# Mutating a nanobody against a bacterial Uma2 family endonuclease

The target was a bacterial Uma2 family endonuclease: MTAGELLTLPDDGLRRHELVRGELRQVSPVGRRHGEIAGRVFALLDPFLRRSGLGRVMVEVGFRLESDPDTVLGPDVAFLARERITEVGEEAFVVGPPELAVEVVSPGDTYNEVHEKALDWLAFGARLVWVVAPRRRTVTVYRASDDIVVLDAEATLDGGEVVPGWSVLVAELFE

The starting nanobody, numbered sequentially like the target, was: EVQLVESGGGVVQPGGSLRLSCVASRIIVSERYMAWYRQTPGNQRDWLATITKSGSTLYADSVKGRFTVSRDNAKNTVYLQMNSLRPEDTALYYCRDFYTNYWGQGTLVTVSS

Here is the predicted structure of the unmutated complex.
């Protein structure tokens, strides 16, 4: 299956789909807390991004990360730099990696599954990955396979070189 | 220590062509996702193209059809062929290894009439 075929699949409104090297995969809906936290991440980034013009934050966006065969994945929240944003093909998947990918941990996720997913985002070209763990009230920041830092609720989360000038207290993500 | 060395930048007229090279050491380019980025003053580094481990390629809309990424595994080198160059392609061009987040020093491309 190609990315183009995936984009045109009938949507039943309940299940999302991804492609991994041409193979269709279903993604389960998330629980309320997961959705609330993802929404909070969006809400903390969006006003800053509107003022600064650095780019756009978005949710439920598919990224085409490999071709022939195609891989299309969607992080919980993504940031795209201004230079990547075009008005042409706004109904299509984004070609190439997000600059920031955010994954919110669900209760059924194992540490290994979440860690591997974050490393996959780096391998596909994300410059920064946040893993947000609601129960632990932490954010794990991945900048490279050997640059991984865990921030507790009292620490400051910042955008680094990817979202320069943006920062929040980690605890704010969980309020 | 990983090193990525870009070369092949220069001054060219609009409509012209250039071929950039990225020579890697301490990594094997065919085992990595390698990419080209560019940066203008006051802006972030902008993703242009990726060559995957399998050799498949992806391009940003701004360069699709004009730029081609490729590699020569025997030389451990990644290339960016740039055709139909425009003044807005003027930038510092970087090679990047995704997984380890290593970057080269960049090579300057100037497109001016």
């Amino acid at each position: 299956m190609t990315a183009g075929e995936l984009l045109t699949l009938p949507d039943d409104g309940l299940r999302r789909h991804e492609l991994v090297r041409g193979e269709l995969r279903q993604v389960s809906p998330v629980g309320r807390r997961h959705g609330e936290i993802a929404g909070r991440v969006f809400a903390l980034l969006d006003p800053f991004l509107r003022r600064s013009g650095l780019g756009r934050v978005m949710v439920e966006v598919g990224f085409r990360l490999e071709s022939d065969p195609d891989t299309v994945l969607g992080p919980d929240v993504a940031f795209l730099a201004r230079e990547r944003i075009t008005e042409v093909g706004e109904e299509a998947f984004v070609v190439g990696p997000p600059e920031l990918a955010v994954e919110v941990v669900s209760p059924g996720d194992t540490y290994n599954e979440v860690h591997e997913k974050a490393l996959d985002w780096l391998a596909f070209g994300a410059r920064l990955v946040w893993v947000v763990a609601p129960r632990r009230r932490t954010v794990t920041v991945y900048r490279a396979s050997d640059d991984i830092v865990v921030l507790d609720a009292e620490a400051t989360l910042d955008g680094g070189e990817v979202v320069p000038g943006w920062s929040v207290l980690v605890a704010e993500l969980f309020e | 220590e990983v090193q990525l060395v870009e070369s092949g930048g220069g001054v060219v007229q609009p409509g012209g062509s250039l071929r950039l090279s990225c020579v890697a050491s301490r990594i094997i380019v065919s085992e990595r996702y390698m990419a080209w980025y560019r940066q203008t003053p006051g802006n972030q580094r902008d993703w242009l193209a990726t060559i995957t481990k399998s050799g498949s390629t992806l391009y940003a809309d701004s360069v699709k059809g004009r730029f081609t990424v490729s590699r020569d595994n025997a030389k451990n080198t990644v290339y960016l062929q740039m055709n139909s160059l425009r003044p807005e392609d003027t930038a510092l061009y970087y090679c990047r290894d995704f997984y380890t987040n290593y970057w080269g020093q960049g090579t300057l491309v100037t497109v001016s009439s």

All the structures and binding effects described here were predicted by computation, and none was measured.

1. We begin with the nanobody mutations Y33R and S56L, which made predicted binding much weaker than in the starting design, our reference. In CDR1, Y33 had hydrogen-bonded to target E66 and rested against target F124, while S56 in CDR2 had bonded to the backbone of target S67. Arginine lacks the aromatic ring and leucine the hydroxyl, so either loss may have mattered. The mutant could not be placed reliably, leaving its contacts unknown, and neither mutation was kept.

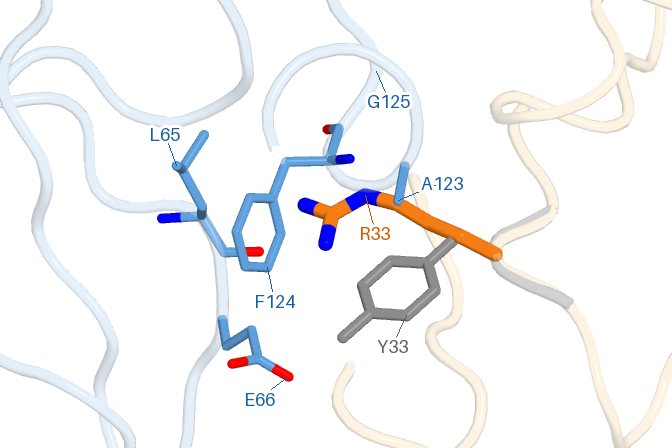
Y33R overlaid on the reference pose, with the old side chain in gray, the new one in orange and target residues, including E66 and F124, in blue. Throughout, dashed lines are the polar contacts of just the one model drawn; the text goes by what most predictions agree on, which may be fewer bonds.

2. With S56G and N101R, predicted affinity was far lower. Glycine removed the side chain that had bonded to target S67. In CDR3, N101 had hydrogen-bonded to the backbone of target R143, and a long, positive side chain may be a poor neighbour for that arginine. The reference stayed.

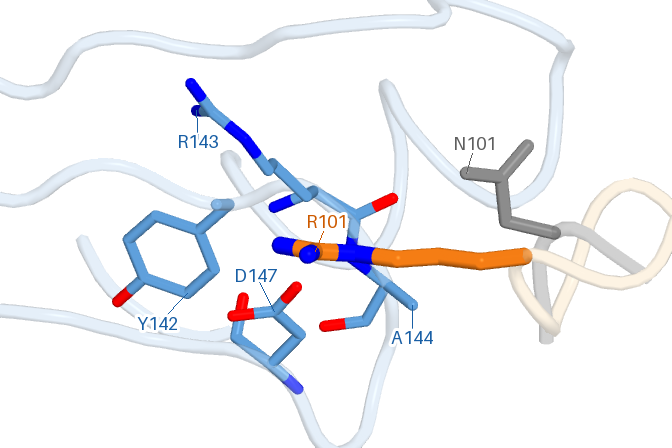
N101R superimposed on the reference pose, near target R143, A144 and D147.

3. At the same positions we have S56P and N101Q, and the modelled interface deteriorated sharply. Proline offers no hydroxyl to target S67 and restricts the loop's shape. Glutamine retains an amide, but its extra length might misalign it with the backbone of target R143. With no dependable structure for this discarded design, both explanations remained inferences.

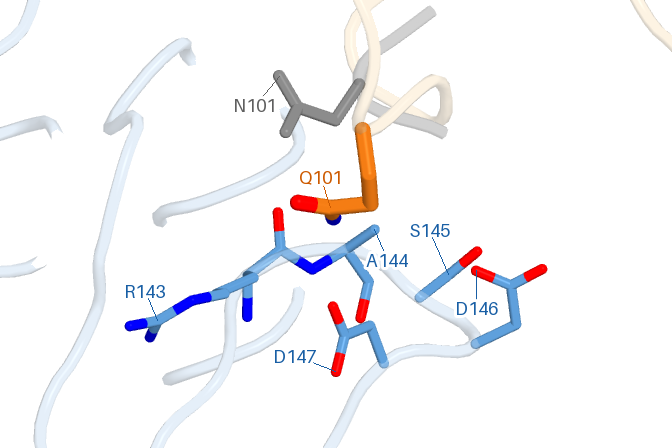
N101Q laid over the reference pose, beside target R143 through D147.

4. The pair T57L and R96N gave much weaker predicted binding and was dropped. Nanobody T57 had bonded to target S67 through its own backbone, which leucine could in principle still do. R96 in CDR3 had hydrogen-bonded to the backbone of target G125 and A126 and lain against target R127. Asparagine was probably too short to span that distance.

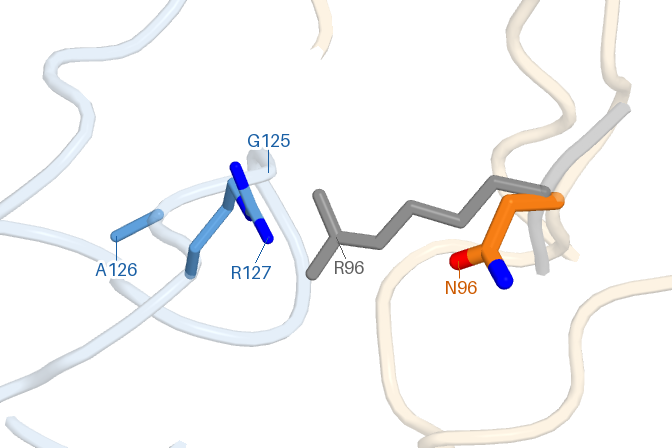
R96N overlaid on the reference pose, with target G125, A126 and R127.

5. Next came Y33N with L58W, for which predicted affinity was far lower. In the reference, L58 of CDR2 nestled among target R64, L65, E66 and V95, where tryptophan may have been too bulky. Asparagine at nanobody position 33 also gave up the ring that had leaned on target E66 and F124. Neither was retained.

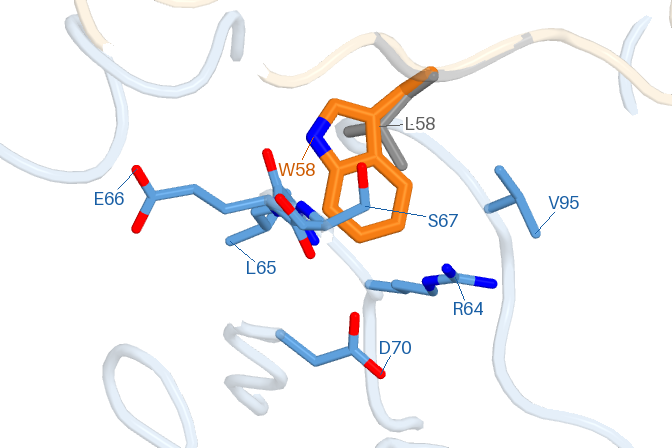
L58W set onto the reference pose, among target R64, L65, E66 and V95.

6. The modelled interface deteriorated greatly under F98I and Y99F, so the reference held. In CDR3, F98 had covered target A123, F124 and G125, while Y99 had touched target L119, A123 and S145 and formed a backbone-to-backbone hydrogen bond with S145. Isoleucine branches close to the main chain and phenylalanine lacks tyrosine's hydroxyl, and either difference could have disturbed the loop's fit against the target helix.

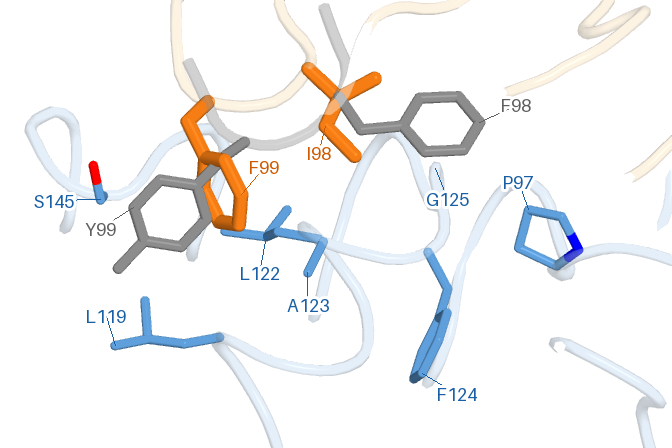
F98I and Y99F, with target residues including L119, A123, F124 and S145.

7. Combining T57S with Y99W left predicted binding much weaker, and both were set aside. Serine preserves the backbone group through which T57 had bonded to target S67. Tryptophan was the larger chemical change, and its double ring may have fitted poorly where Y99 had sat against target L119, A123 and S145.

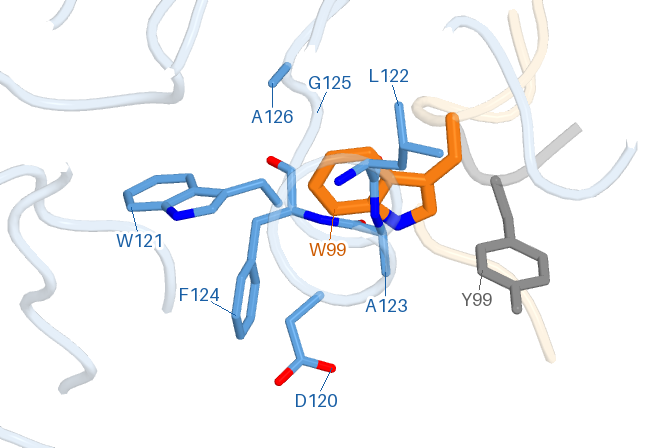
Y99W superimposed on the reference pose, near target L122, A123 and F124.

8. For Y59I together with R96G, predicted affinity was far lower than for the reference, which remained in place. Y59 in CDR2 had only grazed target V95, so it had little direct contact to lose. Glycine, however, removed the entire side chain that had reached the backbone of target G125 and A126, and may also have loosened CDR3.

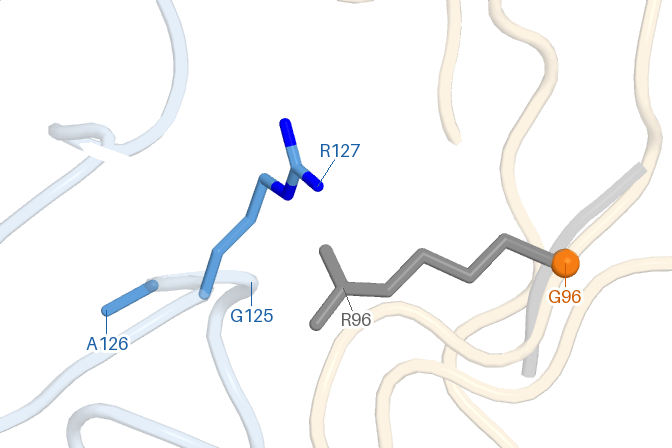
R96G laid over the reference pose, beside target G125, A126 and R127.

9. R96G appeared again, now with N101S, and the modelled interface deteriorated severely. Both mutations replaced CDR3 side chains that had bonded to the target backbone, R96 at G125 and A126 and N101 at R143. Serine can form hydrogen bonds but may have fallen short of its partner. This design was also discarded.

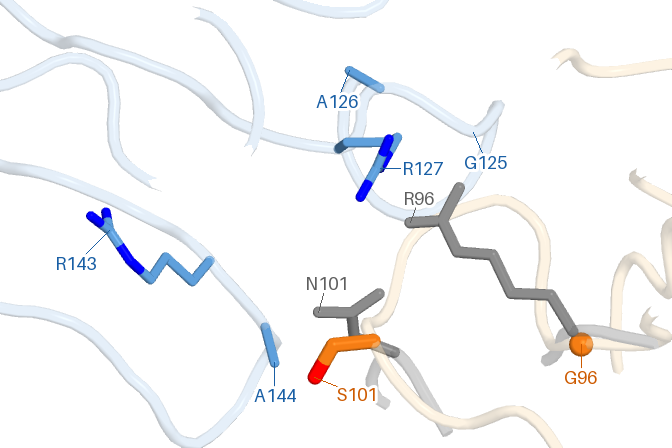
R96G and N101S overlaid on the reference pose, with target G125, A126 and R143.

10. A design carrying Y33F and Y59W had much weaker predicted binding and was not kept. Phenylalanine preserved the ring that had met target F124, but not the hydroxyl that had bonded to target E66. Tryptophan enlarged a residue at the fringe of the interface, near target V95. No reliable complex emerged to show which change mattered.

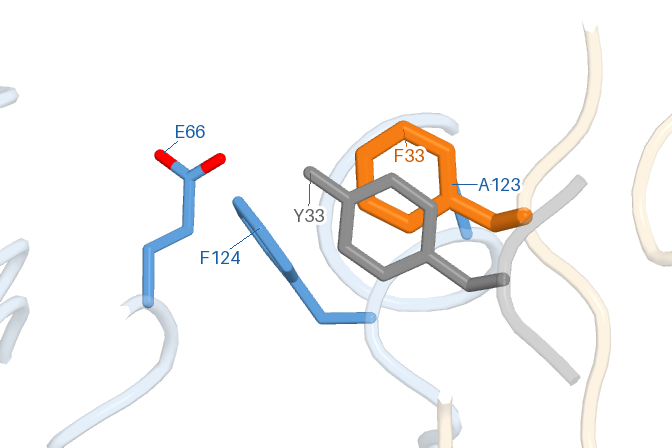
Y33F beside target E66, A123 and F124.

11. Predicted affinity was much lower with R96S and N101M, leaving the reference unchanged. Serine lacks arginine's reach toward target G125 and A126, and methionine has no amide to offer the backbone of target R143. As in design 9, the loss of these polar links was a plausible cause.

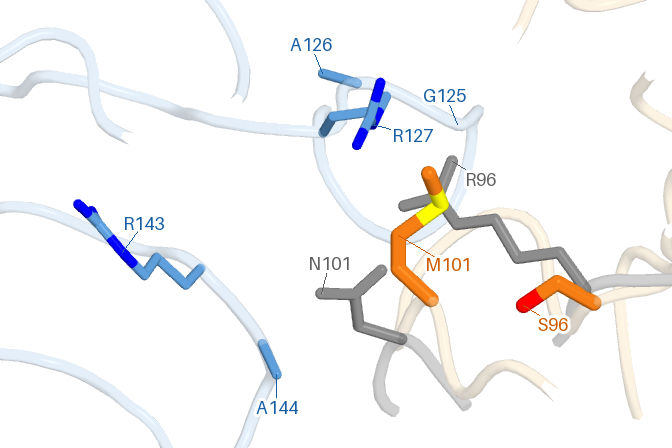
R96S and N101M set onto the reference pose, near target G125, A126 and R143.

12. When S56D was paired with Y59W, the modelled interface deteriorated markedly, and neither went forward. Aspartate adds a charge and ordinarily cannot donate a hydrogen bond, which may have broken the link from S56 to the backbone of target S67. Y59W had also been in design 10, though the faint contact of Y59 with target V95 did little to explain either result.

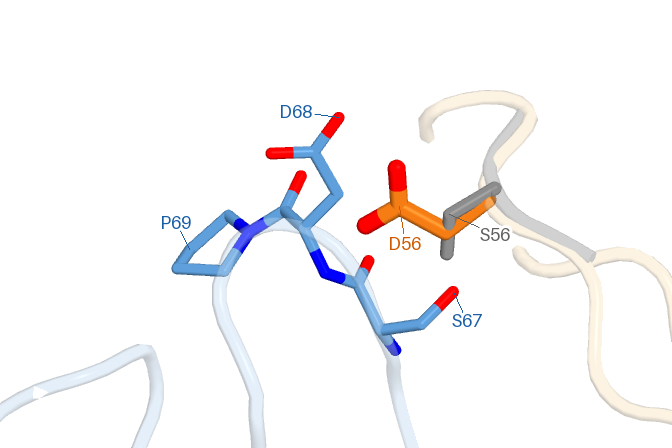
S56D superimposed on the reference pose, with target S67, D68 and P69.

13. Back in CDR3, F98L and Y99N made predicted binding far weaker. Both rings that had lain along the target helix were removed, one from A123 and F124 and the other from L119 and A123. Asparagine at nanobody position 99 probably could not cover the surface that tyrosine had. The reference was retained.

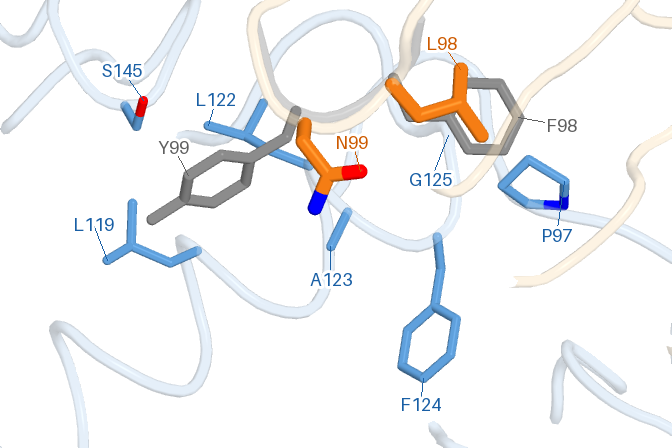
F98L and Y99N, with target residues including L119, A123, F124 and S145.

14. R96S with N101K brought much lower predicted affinity, and the starting design remained the reference. Serine again shortened the side chain that had reached target G125 and A126, while lysine put a positive charge where a neutral amide had bonded to target R143. Every design lacking nanobody R96 had fared badly, suggesting that it mattered, although it was never changed alone.

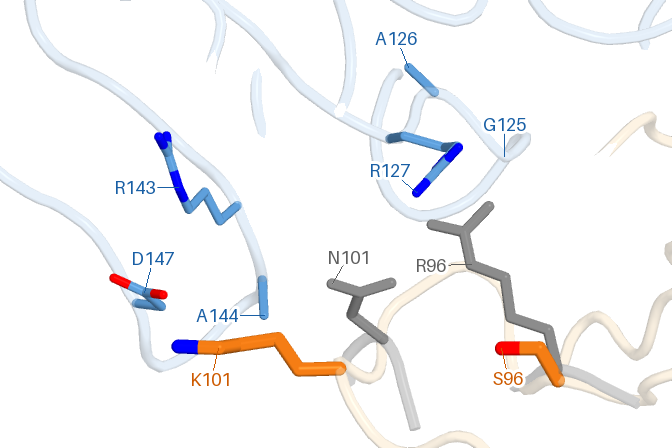
R96S and N101K laid over the reference pose, near target G125, A126 and R143.

15. With Y59W and Y99W, the modelled interface deteriorated greatly, and the pair was dropped. One tyrosine had merely brushed target V95, while the other had sat against target L119, A123 and S145. Added bulk might have been unwelcome at either site, but the mutant had no trustworthy placement in which to check this.

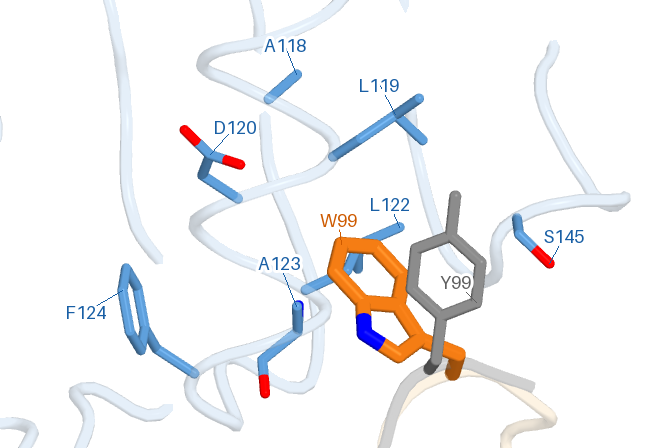
Y99W overlaid on the reference pose, beside target L119, A123 and S145.

16. The pair T57I and Y102A gave stronger predicted binding, and this design became the reference. Nanobody T57 had made a backbone hydrogen bond to target S67, whereas I57 only brushed that residue. In CDR3, neither Y102 nor A102 had any persistent contact with the target. The contacts therefore did not explain the gain. An effect on loop shape was possible, but neither mutation could be credited alone.

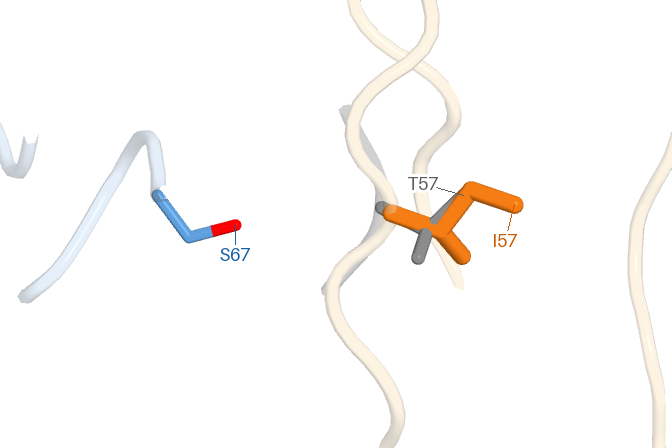
T57I next to target S67.

17. On that background came Y33F and F98N, and predicted affinity was much higher, making this the new reference. Nanobody F33 lost the hydrogen bond to target E66 but still lay against E66 and F124, and now met A123 too. Nanobody N98 gave up contact with target F124, stayed against A123 and G125, and gained a hydrogen bond to the backbone of A123. Elsewhere, nanobody R96 no longer rested on target R127. A small amide may suit the end of a helix, where backbone groups often lack partners, although the two mutations were not separated. Y33F had also been in design 10, so that loss may have reflected Y59W or the different background.

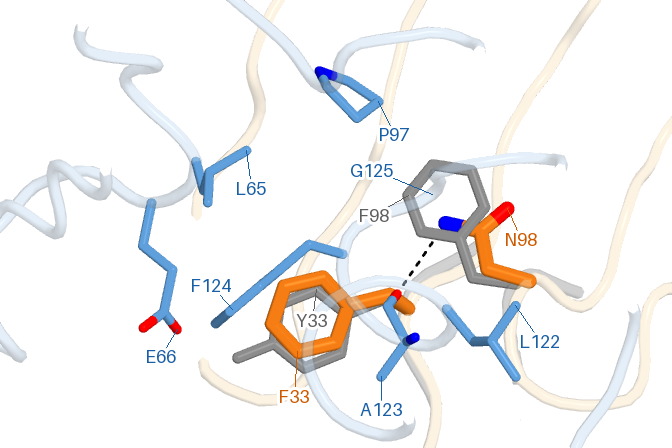
Y33F and F98N, with target residues including E66, A123, F124 and G125.

18. Adding S54D and N101Y made predicted binding much weaker, and neither was kept. In the reference, S54 of CDR2 only skimmed target R21, and N101 now rested against target A144. Aspartate might have paired with the arginine, but no net benefit appeared, and tyrosine may have been too large beside A144. The mutant's position was too uncertain to settle this.

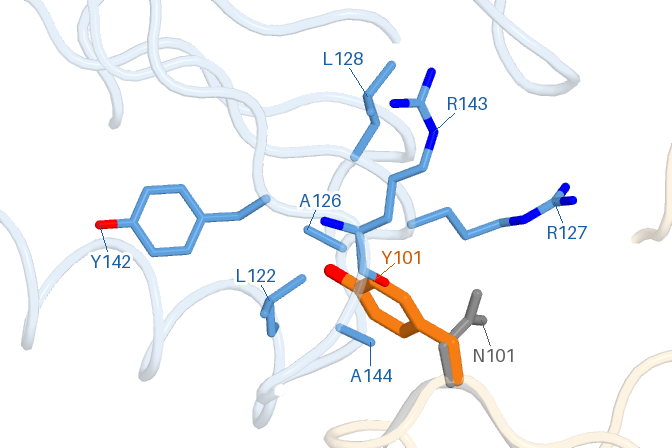
N101Y set onto the reference pose, near target R127, R143 and A144.

The best design overall was design 17, which carried Y33F, T57I, F98N and Y102A. Its interface was modelled with confidence, and its predicted binding was far stronger than that of the starting nanobody.

Its sequence was: EVQLVESGGGVVQPGGSLRLSCVASRIIVSERFMAWYRQTPGNQRDWLATITKSGSILYADSVKGRFTVSRDNAKNTVYLQMNSLRPEDTALYYCRDNYTNAWGQGTLVTVSS

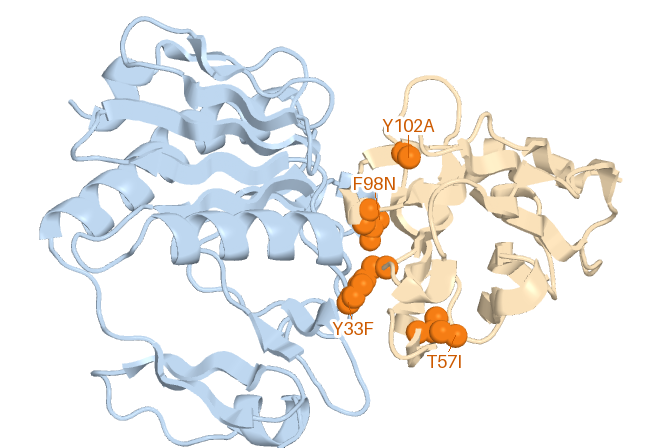
The whole final complex, with the target in pale blue, the nanobody in pale orange and the side chains that differ from the start as orange spheres.

So what did this target want from a binder? In CDR3, the predictions favored polar side chains that could reach its backbone: a long arginine at position 96 for target G125 and A126, and a compact asparagine at 98 for target A123. Alongside them, they favored tyrosine at 99 against target L119, A123 and S145, and asparagine at 101 beside target A144.

In the other loops, they favored an aromatic ring at position 33, with no hydroxyl required, against target E66, A123 and F124. Serine at 56 bonded to the backbone of target S67, and leucine at 58 fitted against target L65, E66 and V95. The nanobody framework also took part, though these positions were never varied: W47 lay on target R84 and V95 through P97, D46 met target E83, and Q44 bonded to the backbone of target V162.

The predictions disfavored designs that shortened nanobody R96, replaced S56, Y59, Y99 or N101, removed the ring at 33, or put tryptophan at 58. Because every mutation came with a partner, these were cautions about combinations, and as Y33F showed, a mutation from a poorly ranked pair could still belong in the best design.